Q: The target is a STAS domain-containing protein from Cellvibrio: MSDQAVVVLPNRFDYGYHKEFQQKCTDYIGDELIKNIVFDFSRVEYLDSAALGMMMMWQRRAAASHKKMYIKGAKGATAQILAMANMQRLFDYL

The starting minibinder is: DDDDDDDDDEEEEEEDARELAEELRELAAETLRAARSMSPEQAIRLLEAYIRFLEDEAEELDASGEDRELAREVREQIDEYRKALRRVKRRARQ

Co-folded model of the target and the binder:
């Protein structure tokens, strides 16, 4: 889909990824051709609360720019943490 | 029109850190709100899982030593969730 961008998240999605995550989200939200942004969790084995907070922060910014965000590929403990944090209320799962 | 001028991003980094802290507080508010719509048993399980998750993160941050502001925010969150957990347990006994 030409209006979709995918952020492939690292094995450790924690605060150490903050600058790269911010740069990618800023670029995609600022791109008028992108309407859908996908967070790909297929490689993620660890995430922390800063990662959850960053997801929420950028989801709010994306929504303010009329863009939708999605979660793809979450498994195991990662999926359990996302469910615990009720992320399904903010993100559609692919 | 491809341009390699880089803006000084220290000011943006400080503002993003402040916004991240605000988003972590919003995440806590949403989590606590969700717990109120649950049975006491479900709320206790959710809050205990969240506290465990955050305590693991605090240990990681202590080991790294690099994210002192984030570590402080995480510890404040743990305290808030523990207060909420005590309230839910108290109400469940009444």
């Amino acid at each position: 889909m030409s209006d979709q961008a995918v952020v492939v998240l690292p094995n450790r999605f924690d605060y150490g990824y903050h600058k790269e995550f911010q740069q990618k989200c800023t670029d995609y939200i600022g791109d008028e051709l992108i309407k859908n942004i996908v967070f790909d969790f297929s490689r993620v084995e660890y995430l922390d609360s800063a990662a959850l907070g960053m997801m929420m922060m950028w989801q709010r910014r994306a929504a303010a720019s009329h863009k939708k965000m999605y979660i793809k590929g979450a498994k195991g403990a990662t999926a359990q943490i996302l469910a615990m944090a009720n992320m399904q209320r903010l993100f559609d799962y692919l | 029109d491809d341009d390699d001028d880089d803006d000084d991003d220290e000011e943006e980094e400080e503002e993003d850190a402040r916004e991240l802290a605000e988003e972590l507080r919003e995440l806590a508010a949403e989590t606590l709100r969700a717990a109120r719509s649950m049975s006491p048993e479900q709320a206790i399980r959710l809050l205990e899982a969240y506290i465990r998750f955050l305590e693991d993160e605090a240990e990681e941050l202590d080991a790294s030593g690099e994210d002192r502001e984030l570590a402080r925010e995480v510890r404040e969150q743990i305290d808030e969730y523990r207060k909420a957990l005590r309230r839910v347990k108290r109400r469940a006994r009444q």

A: Every structure and binding outcome here is predicted, and none has been measured.

Q: Binder A49 grazes target M84, F53 sits against target L47, D48, S49, L52, I81 and M84, E60 pairs with target R12, and D67 touches target Y15. Which way does affinity move with A49M/F53Y/E60A/D67N?

A: Downward, by prediction. No reliable pose emerges, and blame cannot be divided among the mutations.

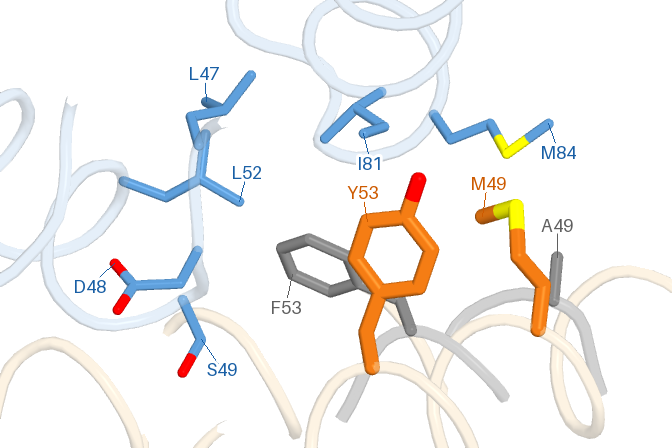
F53Y and A49M near target L47, L52, I81 and M84, with old side chains gray, new ones orange and target residues blue. Only one of the repeated predictions is pictured each time, with dashes for its possible hydrogen bonds; the description keeps to bonds found in a majority of the models.

Q: Binder E57 lies beside target D48 and hydrogen-bonds to target S49, including its backbone. Does E57H improve affinity?

A: No, predicted affinity drops, and the pose is uncertain. Histidine probably cannot reproduce those bonds, which seem worth having two acids close together.

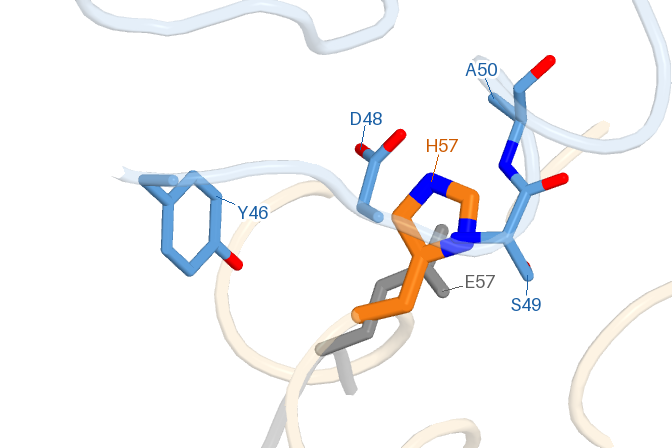
E57H overlaid on the earlier pose, near target D48 and S49.

Q: Binder L24 and E57 contact target S49, L27 meets target M56, and D67 meets target Y15. Does L24A/L27F/E57M/D67T disrupt association?

A: Yes, severely in the model, leaving no dependable pose. Methionine's inability to replace E57's hydrogen bonds is one possible cause.

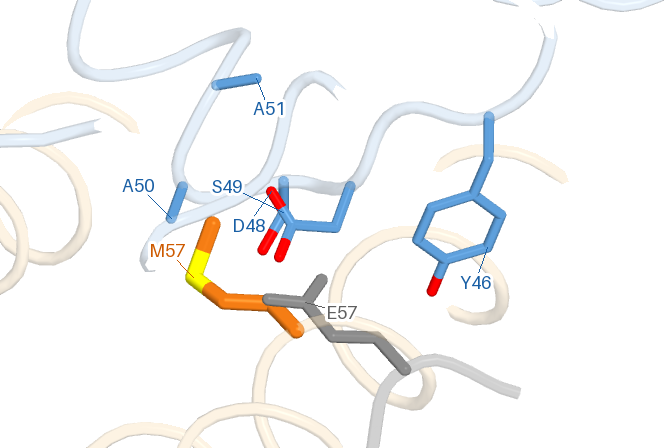
E57M overlaid on the earlier pose, near target D48, S49 and A50.

Q: Binder L20 rests on target Y15, G53 and M54. Predict the consequence of L20N.

A: Probably much weaker engagement. The placement is unresolved, but a polar amide likely suits this greasy patch poorly.

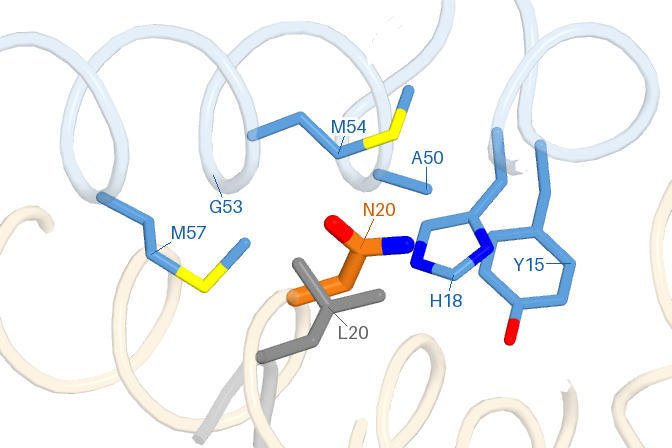
L20N overlaid on the earlier pose, near target Y15, G53 and M54.

Q: Binder L54 brushes target S49, and E60 forms a salt bridge with target R12. How does L54F/E60R compare with the incumbent?

A: It is predicted to fall short. Without a trustworthy pose, the added bulk and the charge reversal cannot be judged separately.

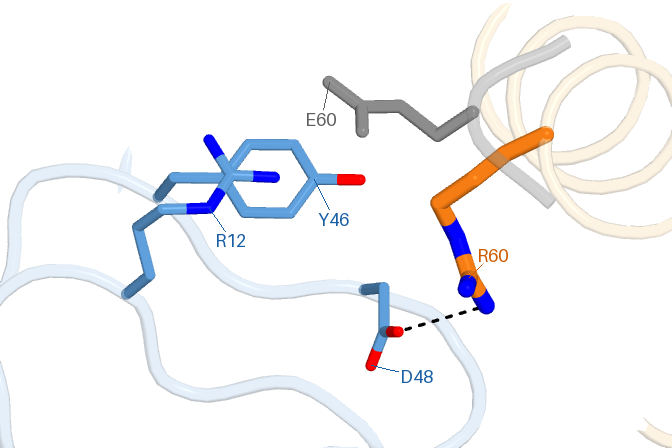
E60R near target R12, Y46 and D48.

Q: Where does L20D, replacing the leucine against target Y15, G53 and M54, take affinity?

A: Sharply downward in the prediction, with no settled pose. Like asparagine, aspartate is short and polar, so this site apparently wants hydrophobic packing.

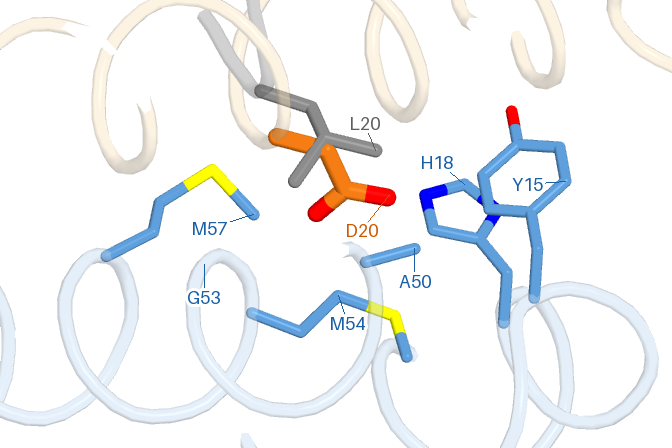
L20D overlaid on the earlier pose, near target Y15, G53 and M54.

Q: Binder E48 has no lasting contact, while F53 spans target L47, L52, I81 and M84. Does E48R/F53Q improve affinity?

A: No, predicted affinity is about steady, so the starting design stays. Binder Q53 hydrogen-bonds to target L47's backbone and touches target D48, while R48 remains free. Binder L61 and D67 make new contacts with target Y15, perhaps offsetting lost packing.

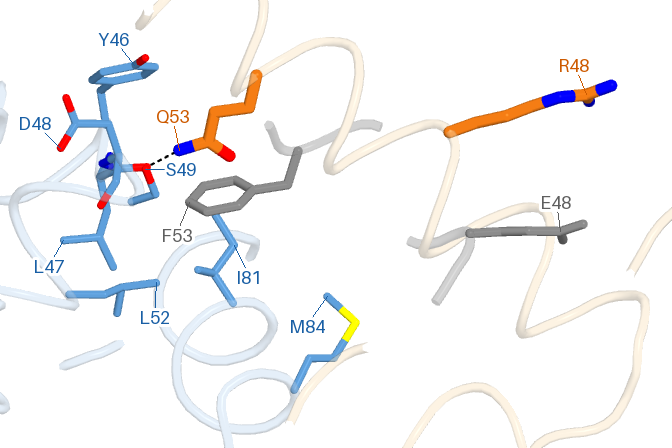
F53Q and E48R, with target L47, D48, L52 and I81.

Q: Binder E57 bonds to target S49, and D67 leans on target Y15. Does E57I/D67N disrupt association?

A: Yes, the model suggests heavy disruption and cannot place the binder reliably. Isoleucine's side chain makes no hydrogen bonds, a plausible cause, though D67N may contribute.

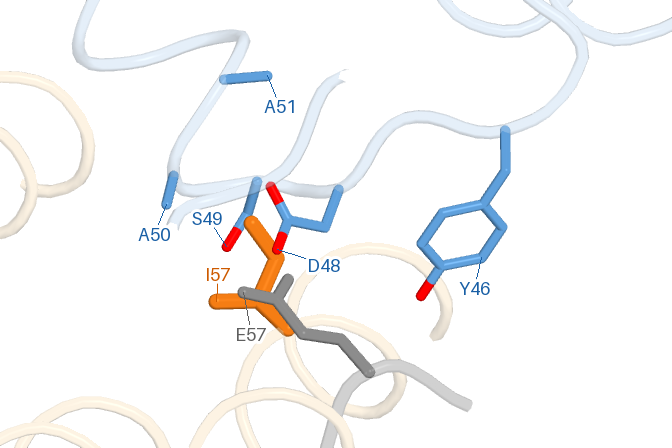
E57I overlaid on the earlier pose, near target D48 and S49.

Q: Binder A49 only skims target M84. What should A49T do to engagement?

A: Probably weaken it. The pose is doubtful, and so slight a contact explains little, although threonine is less comfortable in helices than alanine.

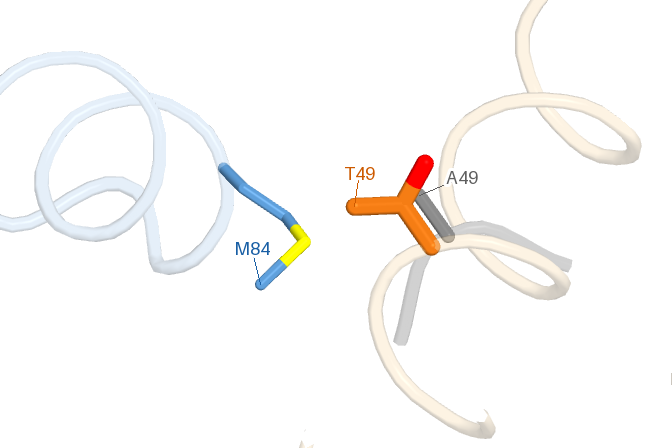
A49T overlaid on the earlier pose, near target M84.

Q: Binder D16 hydrogen-bonds to target Q22 and pairs with target R61. How does D16F compare?

A: It far outperforms the starting design in the prediction and becomes the incumbent. The ring settles against target Y15, H18, M54 and M57. Binder E13 gains a hydrogen bond to target H18, and L20 reaches target M57. Burying this aromatic and methionine-rich surface likely outweighs the lost polar pairings.

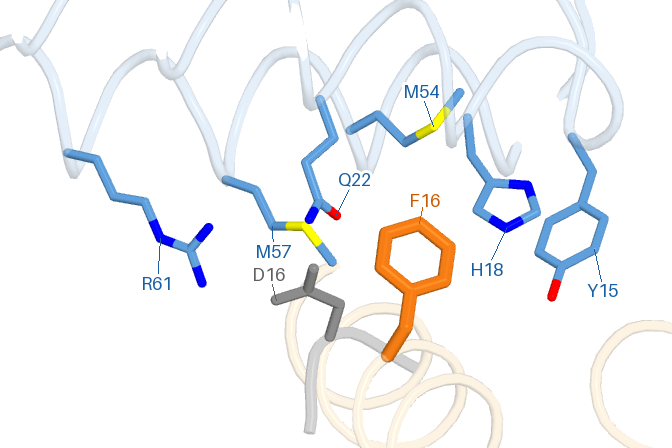
D16F among target Y15, H18, M54 and M57.

Q: Binder Y50 lies on target M84 and A85, and E60 pairs with target R12. Which way does Y50F/E60R move affinity?

A: Upward, as computed, and both mutations carry forward. Binder F50 keeps those contacts, perhaps fitting the nonpolar surface better without a hydroxyl. Binder R60 packs against target Y46 despite nearing positive target R12, while binder E26 loses its bridge to the target's own R60. Neither mutation earns sole credit.

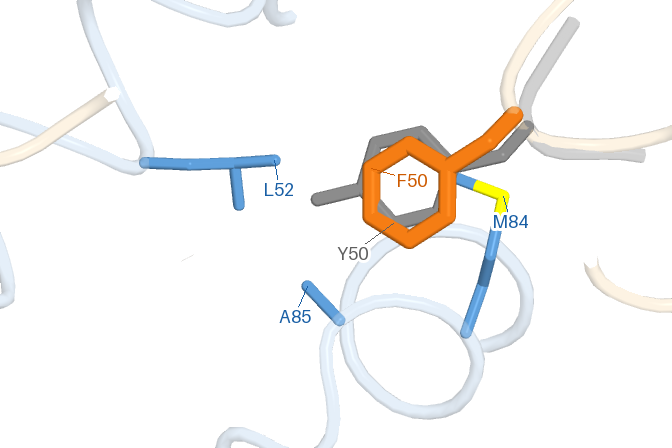
Y50F near target L52, M84 and A85.

Q: Binder F16 covers target Y15, H18, M54 and M57, and A49 grazes target M84. Does F16R/A49Y improve affinity?

A: No, predicted affinity plunges, and no clear pose remains. Putting charge into the ring's hydrophobic site is a likely cost, though A49Y is not tested alone.

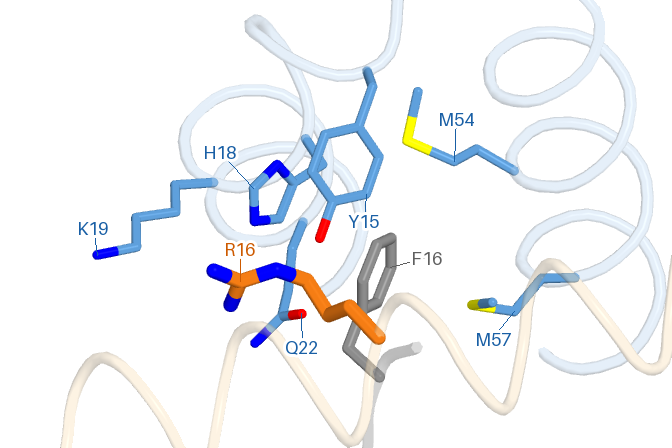
F16R overlaid on the earlier pose, near target Y15, H18, M54 and M57.

Q: Binder L46 and A49 touch target M84, E57 bonds to target S49, and V88 has no regular partner. Does L46I/A49K/E57Q/V88A disrupt association?

A: Yes, greatly, in the model. Binder I46 and K49 contact target M84, but F53 loses it, and A88 stays free. Binder Q57 touches target A50 and still bonds to target S49, but no longer to its backbone, which may matter.

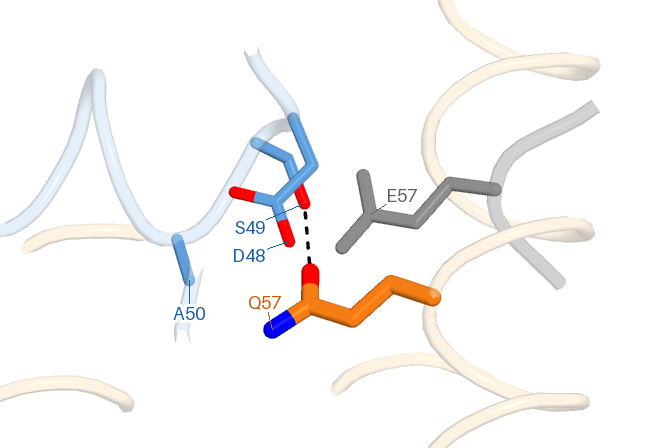
E57Q near target D48, S49 and A50.

Q: Binder D9 has no stable contact, E30 pairs with target R89, F50 covers target M84 and A85, and F53 meets target L47, L52 and I81. Predict the effect of D9N/E30L/F50A/F53A.

A: Probably far weaker engagement. Neither alanine holds a target contact, nor does N9, and L30 merely brushes target A85 and R89. Removing both rings plausibly strips much of the second helix's grip.

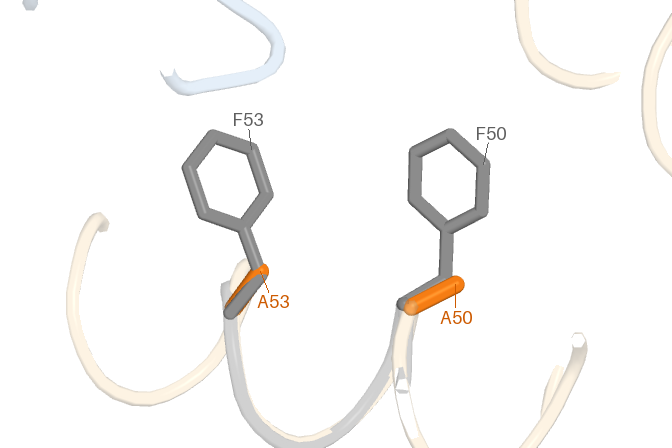
F53A and F50A with the old binder overlaid on the new pose, and no target residue near enough to draw.

Q: Binder E23 lies along target G53, M56 and M57 and pairs with target R60, while E57 bonds to target S49. How does E23N/E57N compare?

A: Its predicted affinity falls short of the incumbent's. Binder N23 keeps the packing but trades the salt bridge for a hydrogen bond, and E26 regains its bridge to target R60. Binder N57 retains both bonds to target S49, so charge or reach may count too.

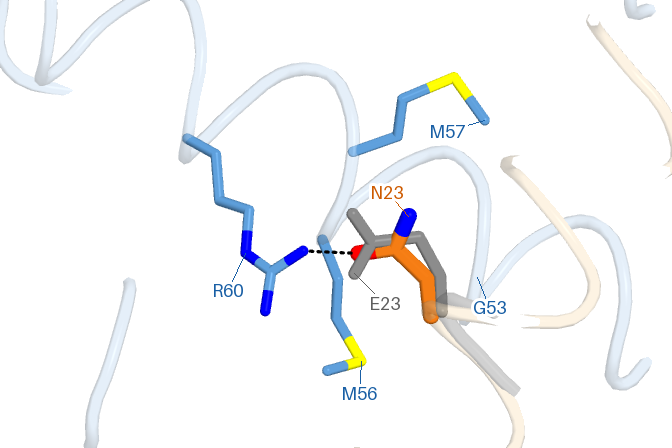
E23N near target G53, M56, M57 and R60.

Q: Binder F16 sits on target M54 and M57, L24 on target S49, and F50 and F53 around target M84. Where does F16D/L24M/F50Y/F53Y send affinity?

A: Steeply downward, the model suggests, without a credible pose. Undoing D16F probably costs much, and the added hydroxyls may suit nonpolar surroundings poorly.

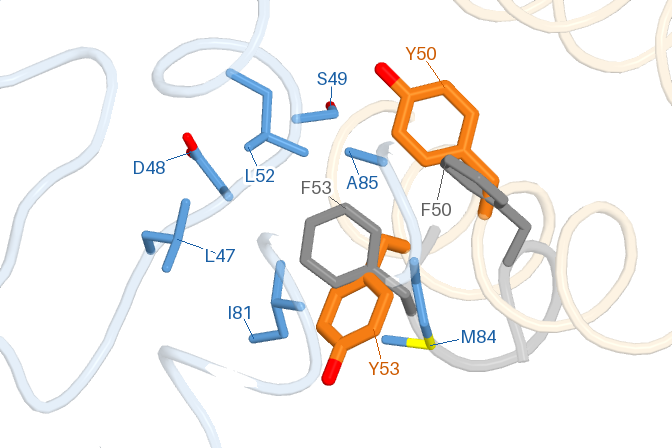
F53Y and F50Y near target L52, I81, M84 and A85.

Q: Binder F16 contacts target Y15 and H18, L24 target S49, E30 target R89, and F50 target M84 and A85. Does F16L/L24G/E30R/F50L improve affinity?

A: No, computed affinity drops steeply, and the pose is undetermined. Leucines cover less than rings, glycine loosens helices, and arginine could repel target R89; any might contribute.

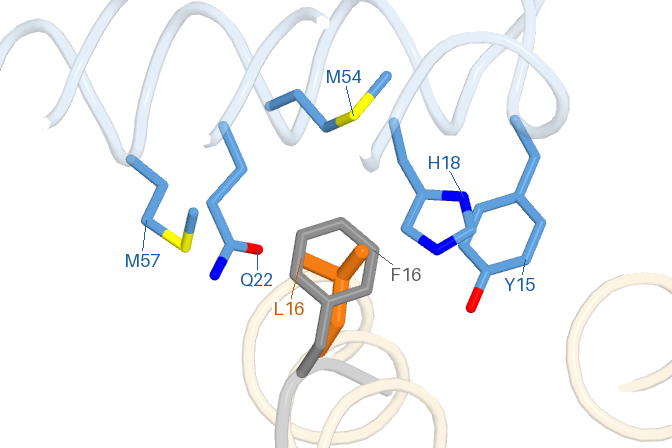
F16L near target Y15, H18, M54 and M57.

Q: Binder E13 engages target H18 and K19, F16 and L20 share target Y15, M54 and M57, and L24 touches target S49. Does E13D/F16K/L20I/L24I disrupt association?

A: Yes, severe disruption is predicted. Binder D13 keeps only target K19, K16 exchanges its packing for a bond to target Q22, and I20 misses target G53 and M57. Binder I24 still meets target S49. The thinned hydrophobic cluster is a likely reason.

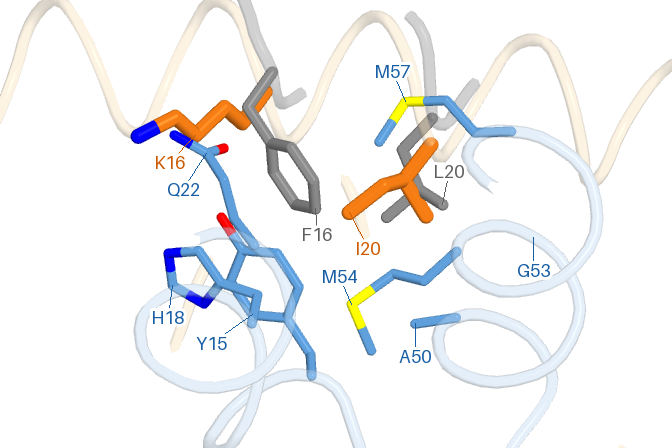
L20I and F16K near target Y15, Q22, M54 and M57.

Q: Binder L24 touches target S49, E30 pairs with target R89, E41 has no steady partner, and A49 grazes target M84. What do you expect from L24K/E30N/E41A/A49F?

A: Probably stronger engagement, and all are kept. Binder F49 spreads over target Q80, I81 and M84, K24 still touches target S49, N30 brushes target R89, and A41 stays free. Binder F53 loses target M84, and D67 loses target Y15. The new ring may outweigh these losses, though no variant isolates it.

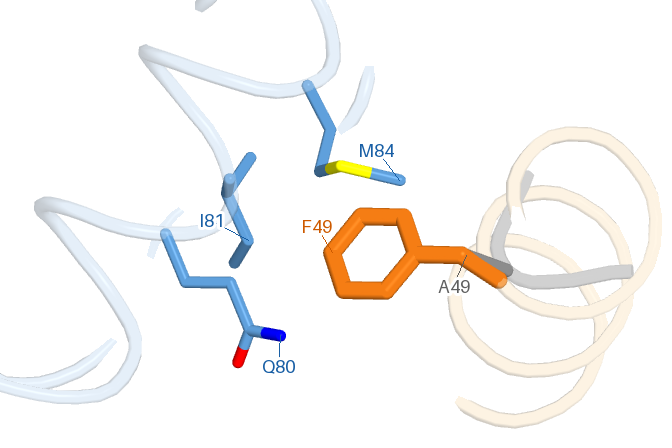
A49F near target Q80, I81 and M84.

Q: Which design is best overall?

A: That last variant, with a confident modelled interface and predicted binding far above the start. It carries D16F/L24K/E30N/E41A/A49F/Y50F/E60R: DDDDDDDDDEEEEEEFARELAEEKRELAANTLRAARSMSPAQAIRLLEFFIRFLEDEAERLDASGEDRELAREVREQIDEYRKALRRVKRRARQ

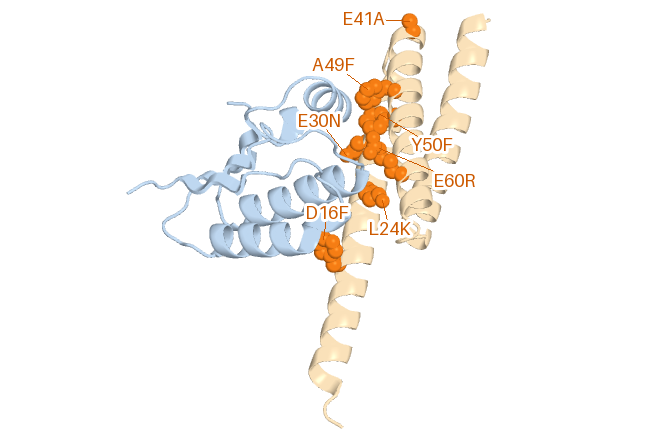
The final complex, with the target pale blue, the binder pale orange and side chains changed from the start as orange spheres.

Q: What does this target want from a binder?

A: The predictions favor covering two hydrophobic patches. Binder F16 and L20 take the one around target Y15, M54 and M57, and have the clearest support from single mutations. Binder F49, F50 and F53 take the one around target L52, I81, M84 and A85, flanked by L27 and L46, though their individual worth is less certain.

Around these, the predictions favor glutamates: binder E57 for hydrogen bonds to target S49, and E13, E19 and E23 facing target K19, R61 and R60 respectively. They argue against charge at binder position 16, short polar residues at 20, threonine at 49, replacing E57, and removing the rings at 50 and 53 together.